# An antibody Fv against bacterial arsenate reductase

The binder covered a surface of bacterial arsenate reductase made of proline-containing loops, short stretches of helix and part of a strand, with charged side chains among the nonpolar ones.

Target: MTLYGLPTCSLCAAALKAFAAADIAVTFRDIRADPLTAEEWAPLIHEFGSTLIDRKSPAYRSLSAFLRESDTDAQLLANPVLMARPVITDGTRFTLGWDAPQQAAWGL

Starting Fv: VH: EVQLAESGGGLVQPGGSLRLSCAASGFKFSRFPMHWVRQVTGNGLEWVSTISVEGGTQYSDSVKGRFTVSRENAKNALFLQINGLRAGDTAVYYCARDDGEDGTILDLWGRGTLVTVSS VL: DIQMTQSPSSLSASLGDRVTITCRASQTIGDDLNWYQQKPGKAPKLLIYGASGLFIGVPSRFSGSGSGTDFTLTISSLQPEDFATYYCQQNGRGTPLTFGQGTRLEIK

Structure prediction before any mutation:
């Protein structure tokens, strides 16, 4: 099971703490320090589409007009910090965010 | 294995020069703004310089005109050329990675390199 | 420039104590404040970002609070590894980055 996020993301930290308290193993993937390849992005983009982009983030507000009009894959390859967080998957189940429905999906 | 390592410190006379280096490993260096921060022995931290992902630079007033920050992304390297050194420049110099989205968050620091300016 | 003033400059405490360190900005900085821990001979380490965000991997006994000009770092139950110097840092809103002068926490 993998959590995609940032070490300076409060929802990512909350999720990791919850999994640790439940003794559920999860691998943290820092998407800025260890960027995803186009092949790694593909299943996430397939699952979430354009909702994978956090349009309310500072990173989105800083995008050039050209990149703001680009497709989701081009945006994430240019700046992975645009990804809404956390994204959690075991390869079959995918969740985005850390509200009650996402917590329940992982038995929390 | 995610780390920063400074080098190039040493003992110099007033008015002298040094070139500090910072080697990055284990992360995508080109995606991060980088900073130099110094610490006088037994005392507080002072910001020295910033270089953005695009290569834009900023300097503290105490070092403007004397220090030059640069980066070589292909080599995962950050540099600080320090000229016209004074006694007040004696410090441990750290390089630090900025993981902030808006503003500065220094989430990874090197071990530091000591610069001593003889009196 | 924005001056950051920490209190106290040093303090002694026993294992298990609740410790509170404060940081005051010379003008309002919203929640743009980070906390660092530094042990002798070592580099600083990030603890808290954005006044209250717990950096990934930092023990939950550390917490941050405050906004505007007055900020607090709290250690809820002091452990042996917590004896260190703590620094606050304002987050660079259009001014040079500045750090507090440090608070040295010693074993009693």
């Amino acid at each position: 099971m993998t959590l995609y996020g940032l070490p300076t993301c409060s929802l990512c930290a909350a999720a990791l703490k919850a999994f640790a308290a439940a003794d559920i193993a999860v691998t943290f993937r820092d998407i800025r320090a260890d960027p995803l390849t186009a092949e790694e992005w593909a299943p996430l983009i397939h699952e979430f589409g354009s909702t994978l982009i956090d349009r309310k983030s500072p990173a989105y507000r800083s995008l050039s007009a050209f990149l703001r009009e680009s497709d989701t894959d081009a945006q994430l390859l240019a700046n992975p910090v645009l990804m809404a967080r956390p994204v959690i998957t075991d390869g079959t189940r995918f969740t985005l965010g850390w509200d009650a429905p996402q917590q329940a999906a992982w038995g929390l | 294995e995610v780390q920063l390592a400074e080098s190039g410190g040493g003992l110099v006379q007033p008015g002298g020069s040094l070139r500090l280096s910072c080697a990055a490993s284990g992360f995508k260096f080109s995606r991060f703004p980088m900073h130099w921060v110094r610490q006088v022995t037994g005392n507080g931290l002072e910001w020295v310089s910033t270089i953005s992902v695009e290569g834009g630079t900023q300097y503290s007033d105490s070092v403007k005109g004397r220090f030059t920050v640069s980066r070589e992304n292909a080599k995962n390297a950050l540099f600080l050329q320090i000229n016209g050194l004074r006694a007040g420049d004696t410090a441990v110099y750290y390089c630090a990675r900025d993981d902030g989205e808006d503003g500065t968050i220094l989430d990874l620091w090197g071990r530091g390199t000591l610069v001593t300016v003889s009196s | 420039d924005i001056q950051m003033t920490q209190s106290p400059s040093s303090l002694s405490a026993s294992l298990g104590d609740r410790v509170t360190i404060t940081c005051r900005a010379s003008q309002t900085i919203g929640d743009d404040l980070n906390w660092y821990q530094q042990k002798p001979g070592k580099a600083p380490k990030l603890l808290i970002y954005g006044a209250s965000g717990l950096f990934i991997g930092v023990p939950s006994r550390f917490s941050g609070s405050g906004s505007g000009t007055d900020f607090t770092l709290t250690i809820s139950s002091l452990q042996p590894e917590d004896f260190a110097t703590y620094y606050c840092q304002q987050n660079g809103r259009g001014t040079p980055l500045t750090f507090g002068q440090g608070t040295r926490l010693e074993i009693k």

All structures and binding outcomes here are predictions, with no measured affinity behind them. Residues are numbered sequentially along each chain, rather than by an antibody scheme.

At the start, CDR-H1 lay against target R32, A33 and P35, while CDR-H3 reached T8, R32, P58 and R85. CDR-L2 and the neighboring framework covered target P7 and its surroundings. Each step was made on the running best and compared with it.

## The heavy-chain loops

The first step, heavy-chain F32Y, gave a poorer predicted binder. The ring still packed against target R32 and A33, and its new hydroxyl hydrogen-bonded to the A33 backbone. However, heavy-chain G100 lost its backbone hydrogen bond to R32, so accommodating the hydroxyl may have disturbed the neighboring loop. Phenylalanine stayed.

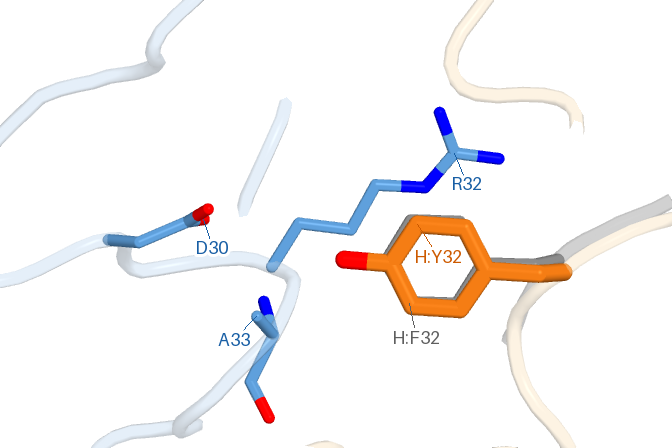
Heavy-chain F32Y beside target D30, R32 and A33, with the old side chain gray, the new one orange and target residues blue. The close-ups each come from a single predicted structure, whose polar contacts are dashed; only those that persist from model to model count as bonds in the text.

With heavy-chain D99V, predicted affinity fell. The aspartate had formed a salt bridge with target R32 while sitting near the like-charged D30. Valine removed both the attraction and the repulsion, keeping only the backbone hydrogen bond to R32. Hydrogen bonds from heavy-chain G100 to R32 and light-chain Y49 to target C9 also disappeared, suggesting a wider shift. The substitution was dropped.

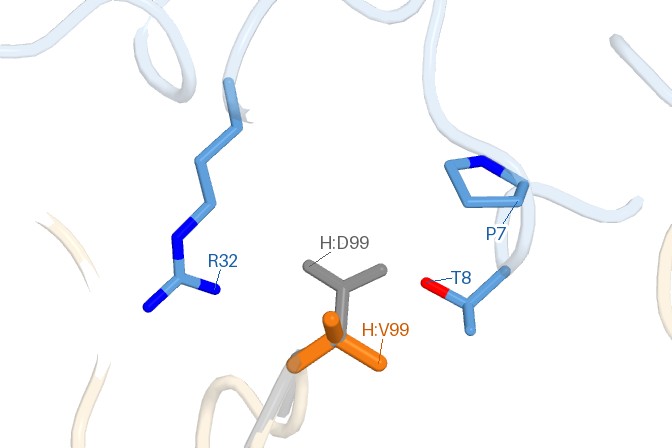
Heavy-chain D99V with target P7, T8 and R32.

Heavy-chain D102G made the modelled interaction much weaker and was discarded. Aspartate had rested against target P58, but the glycine variant could not be placed with confidence, so its contacts were uncertain. Glycine may have left CDR-H3 too flexible.

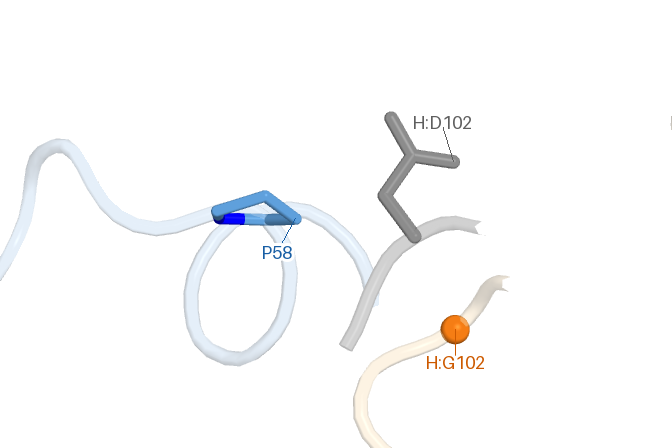
Heavy-chain D102G with target P58.

## The edges of the site and CDR-H3

Heavy-chain R31M and light-chain L54Q together raised predicted affinity and became the running best. Methionine gave up the arginine's hydrogen bonds to the backbone of target L77 and A78, kept the P80 packing and the backbone bond to R32, and added packing against R32. In the light chain, a leucine that had only grazed target A13 became a glutamine hydrogen-bonded to K17. Heavy-chain D102 also gained a salt bridge with target R61. An uncharged chain beside arginine and a polar partner for lysine both made chemical sense, but neither substitution was tested alone.

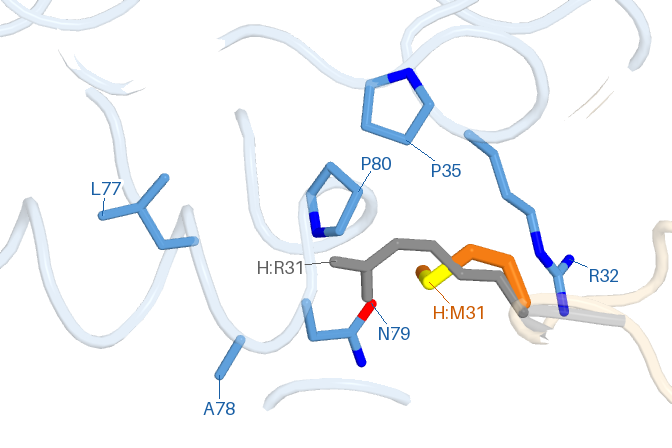
Heavy-chain R31M with target R32, P35, L77, A78, N79 and P80.

The pair of heavy-chain substitutions D99Y and D102Y was computed to be unfavorable and was not kept. Y99 traded the R32 salt bridge for packing against target L6, P7, D30 and R32 and a hydrogen bond to D30. Y102 made no stable contact where aspartate had met P58 and R61. Heavy-chain G100, E101 and I105 lost their contacts with R32, R85 and T8, respectively. Two large rings probably displaced the loop.

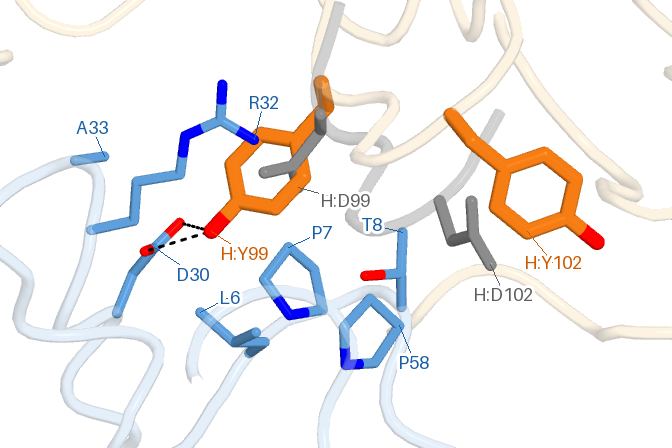
Heavy-chain D99Y and D102Y with target L6, P7, T8, D30, R32, A33 and P58.

Heavy-chain D102E left predicted affinity about the same, so aspartate remained. Glutamate preserved the packing on target P58 but not the R61 salt bridge, which suggested that this bridge contributed little.

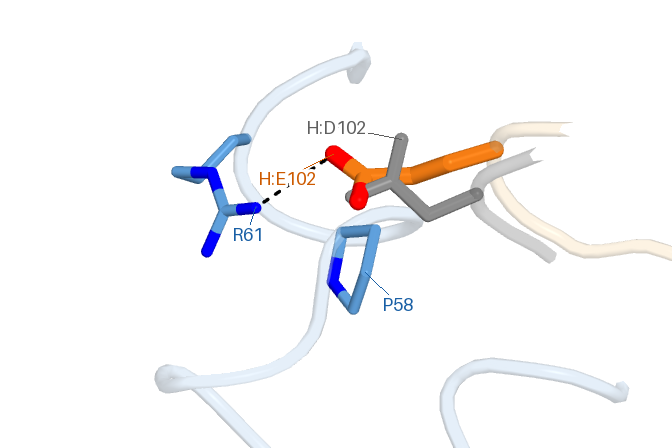
Heavy-chain D102E with target P58 and R61.

## Around target T8

After light-chain Y49T, the Fv was predicted to bind more tightly, and this became the running best. The framework tyrosine had packed on target T8 and hydrogen-bonded to the backbone of T8, C9 and S10, whereas threonine scarcely reached T8. Meanwhile, light-chain V58 gained a backbone hydrogen bond to target K17. Removing the bulky ring may have let the light chain settle more comfortably.

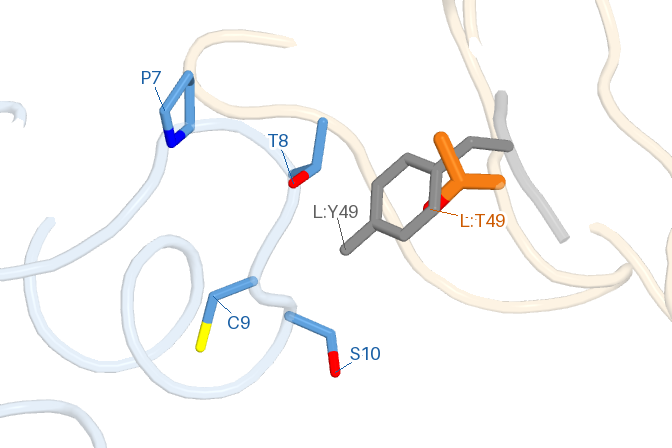
Light-chain Y49T with target P7, T8, C9 and S10.

Heavy-chain I105V made little difference to the modelled interaction and was not adopted. The shorter side chain gave up most of isoleucine's packing on target T8, apparently at little cost.

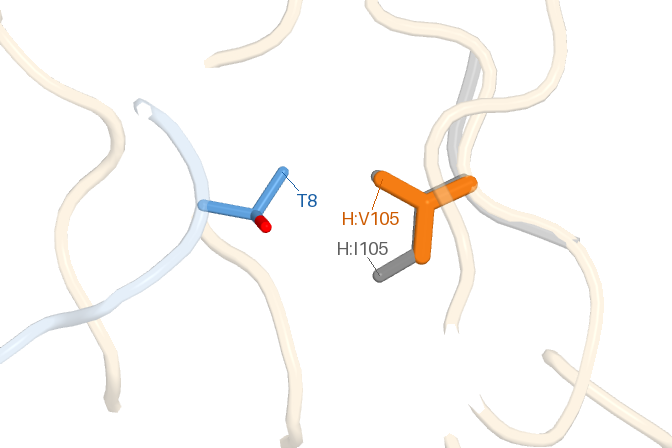
Heavy-chain I105V with target T8.

Light-chain T49I likewise left predicted binding essentially unchanged, and threonine stayed. Isoleucine restored packing on target T8 without a benefit. The similar results for these two branched residues suggested that being smaller than tyrosine mattered more than having a hydroxyl.

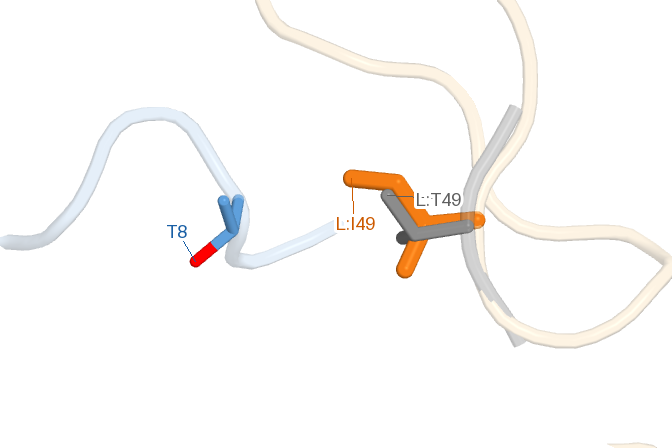
Light-chain T49I with target T8.

## CDR-H3 and its neighboring loops

Combining heavy-chain E101D with light-chain I56K gave a far poorer predicted binder, which was discarded. D101 kept the salt bridge with target R85 and added packing on V81. Isoleucine had packed against target P7, L16 and F28 and made a backbone-to-backbone hydrogen bond with P7, but lysine only brushed P7. Heavy-chain D99 shifted toward P7 and T8, losing its backbone bond to R32. The contacts of heavy-chain M31 with the R32 side chain and of light-chain V58 with K17 were lost too. Placing a charge on a hydrophobic patch was a plausible cause, though it was not isolated.

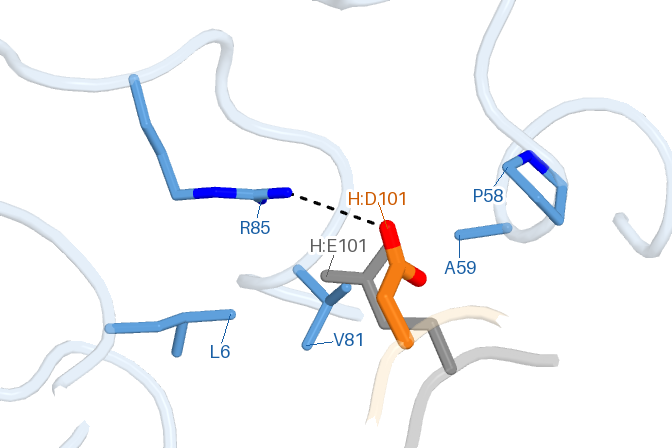
Heavy-chain E101D with target L6, P58, A59, V81 and R85.

Predicted affinity fell when heavy-chain E101D was paired with light-chain Q54E, and neither was retained. E54 replaced glutamine's hydrogen bond to target K17 with a salt bridge and packing, and added a backbone hydrogen bond to S10. The shorter D101 left R85 to pack on P58 and A59 and bond to the A59 backbone. Heavy-chain D99 again lost its backbone bond to R32. The light-chain gains apparently did not offset the rearranged CDR-H3.

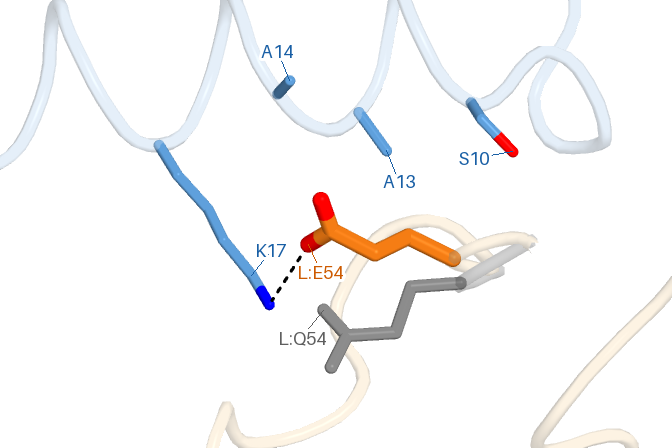
Light-chain Q54E with target S10, A13, A14 and K17.

Heavy-chain K28L with heavy-chain E101D also weakened the modelled interaction and was set aside. Leucine reproduced lysine's backbone bond to target A33 and its packing on P35. D101 lay against P58, A59 and V81 and bonded to the A59 backbone, without the R85 bridge. Every design containing E101D had fared worse, hinting that glutamate's length suited this site, although the substitution was never made alone.

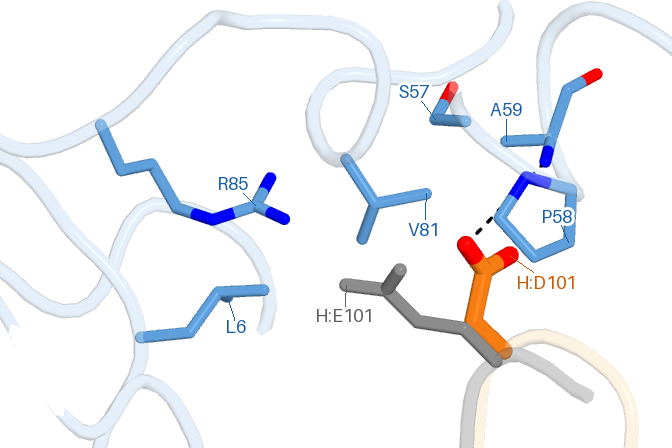
Heavy-chain E101D with target L6, S57, P58, A59, V81 and R85.

With heavy-chain D98Q and D99N, the Fv was predicted to bind much more weakly, and both aspartates were restored. Position 98 made only slight contact with target R32 before and after. D99 had packed on T8 and held R32 through a salt bridge and a backbone bond, whereas N99 made only a backbone bond to T8. Heavy-chain M31 also stopped packing on R32. Removing two negative charges near this arginine probably loosened the loops around it.

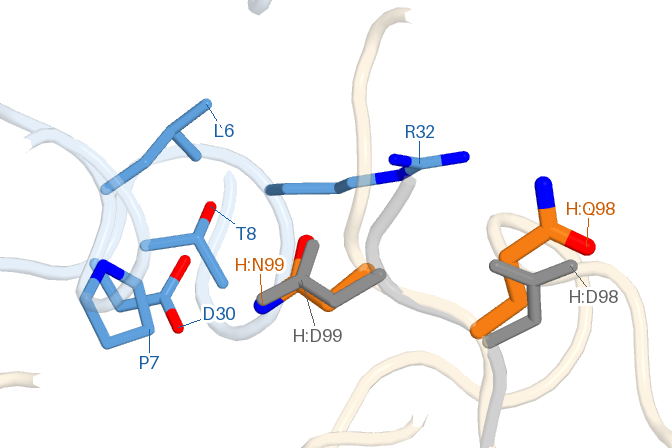
Heavy-chain D98Q and D99N with target L6, P7, T8, D30 and R32.

Heavy-chain F32Q plus D102E was computed to be strongly unfavorable and was not carried forward. Glutamine packed on and hydrogen-bonded to target R32 but lost the ring's contact with A33. E102 kept P58 and gained a salt bridge with R61. Heavy-chain D98 picked up a backbone bond to R32, but M31 and D99 lost theirs, M31 lost its R32 packing, and D99 moved toward P7 and T8. Since D102E alone had been neutral in an earlier background, losing the phenylalanine was the likelier cause.

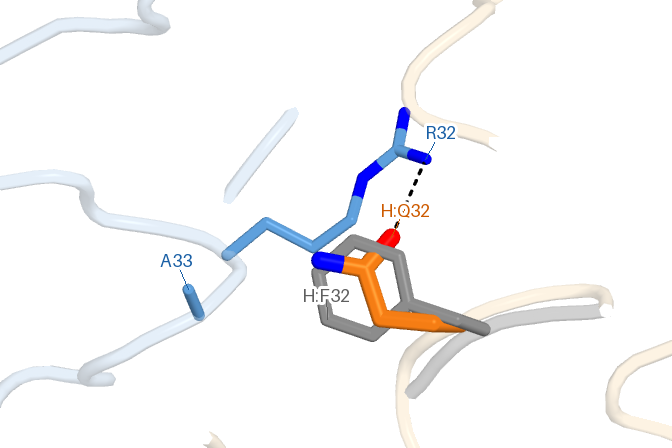
Heavy-chain F32Q with target R32 and A33.

Heavy-chain D107A strengthened the modelled interaction and became the running best. Aspartate had only just touched target P7, and alanine made no lasting contact. Heavy-chain D99 even lost its T8 packing and R32 salt bridge, though it kept the backbone bond. The contacts did not explain the gain.

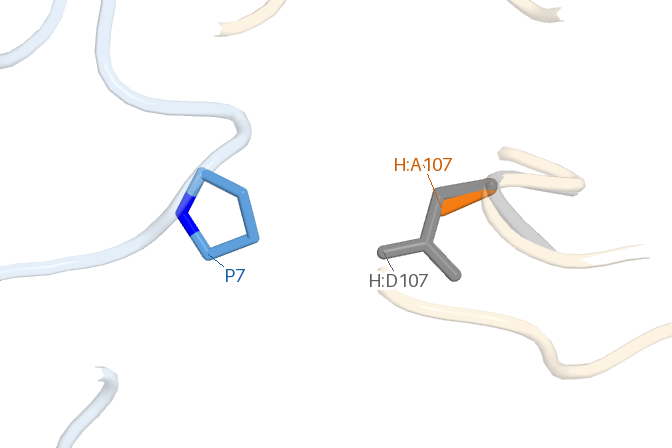
Heavy-chain D107A with target P7.

## The whole interface

The best design carried heavy-chain R31M and D107A with light-chain Y49T and L54Q. It was a far better predicted binder than the starting Fv, with a confidently modelled interface.

Best design: VH: EVQLAESGGGLVQPGGSLRLSCAASGFKFSMFPMHWVRQVTGNGLEWVSTISVEGGTQYSDSVKGRFTVSRENAKNALFLQINGLRAGDTAVYYCARDDGEDGTILALWGRGTLVTVSS VL: DIQMTQSPSSLSASLGDRVTITCRASQTIGDDLNWYQQKPGKAPKLLITGASGQFIGVPSRFSGSGSGTDFTLTISSLQPEDFATYYCQQNGRGTPLTFGQGTRLEIK

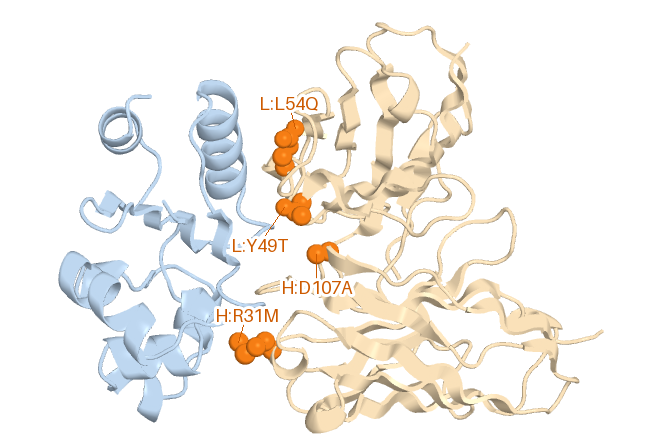
The final complex, with the target pale blue, the binder pale orange and side chains that differ from the start shown as orange spheres.

The predictions favored surrounding target R32 and A33 with backbone hydrogen bonds from heavy-chain positions 28, 31, 99 and 100, backed by phenylalanine at 32. Aspartate at 99 fared better than every design replacing it, even though its salt bridge appeared dispensable. Elsewhere in the heavy chain, they favored glutamate at 101 facing target R85, either acidic residue at 102 against P58, and alanine over aspartate at 107.

In the light chain, they favored hydrophobic I56 on target P7, L16 and F28, beside the untested F55, and a modest branched side chain at 49. Light-chain Q54 facing target K17 and heavy-chain M31 against R32 and P80 were supported only as a pair.

Predicted binding suffered in designs with glycine or tyrosines placed in CDR-H3, a polar replacement at heavy-chain 32, or lysine on the hydrophobic patch. New hydrogen bonds and salt bridges did not rescue designs whose loops had shifted around target R32.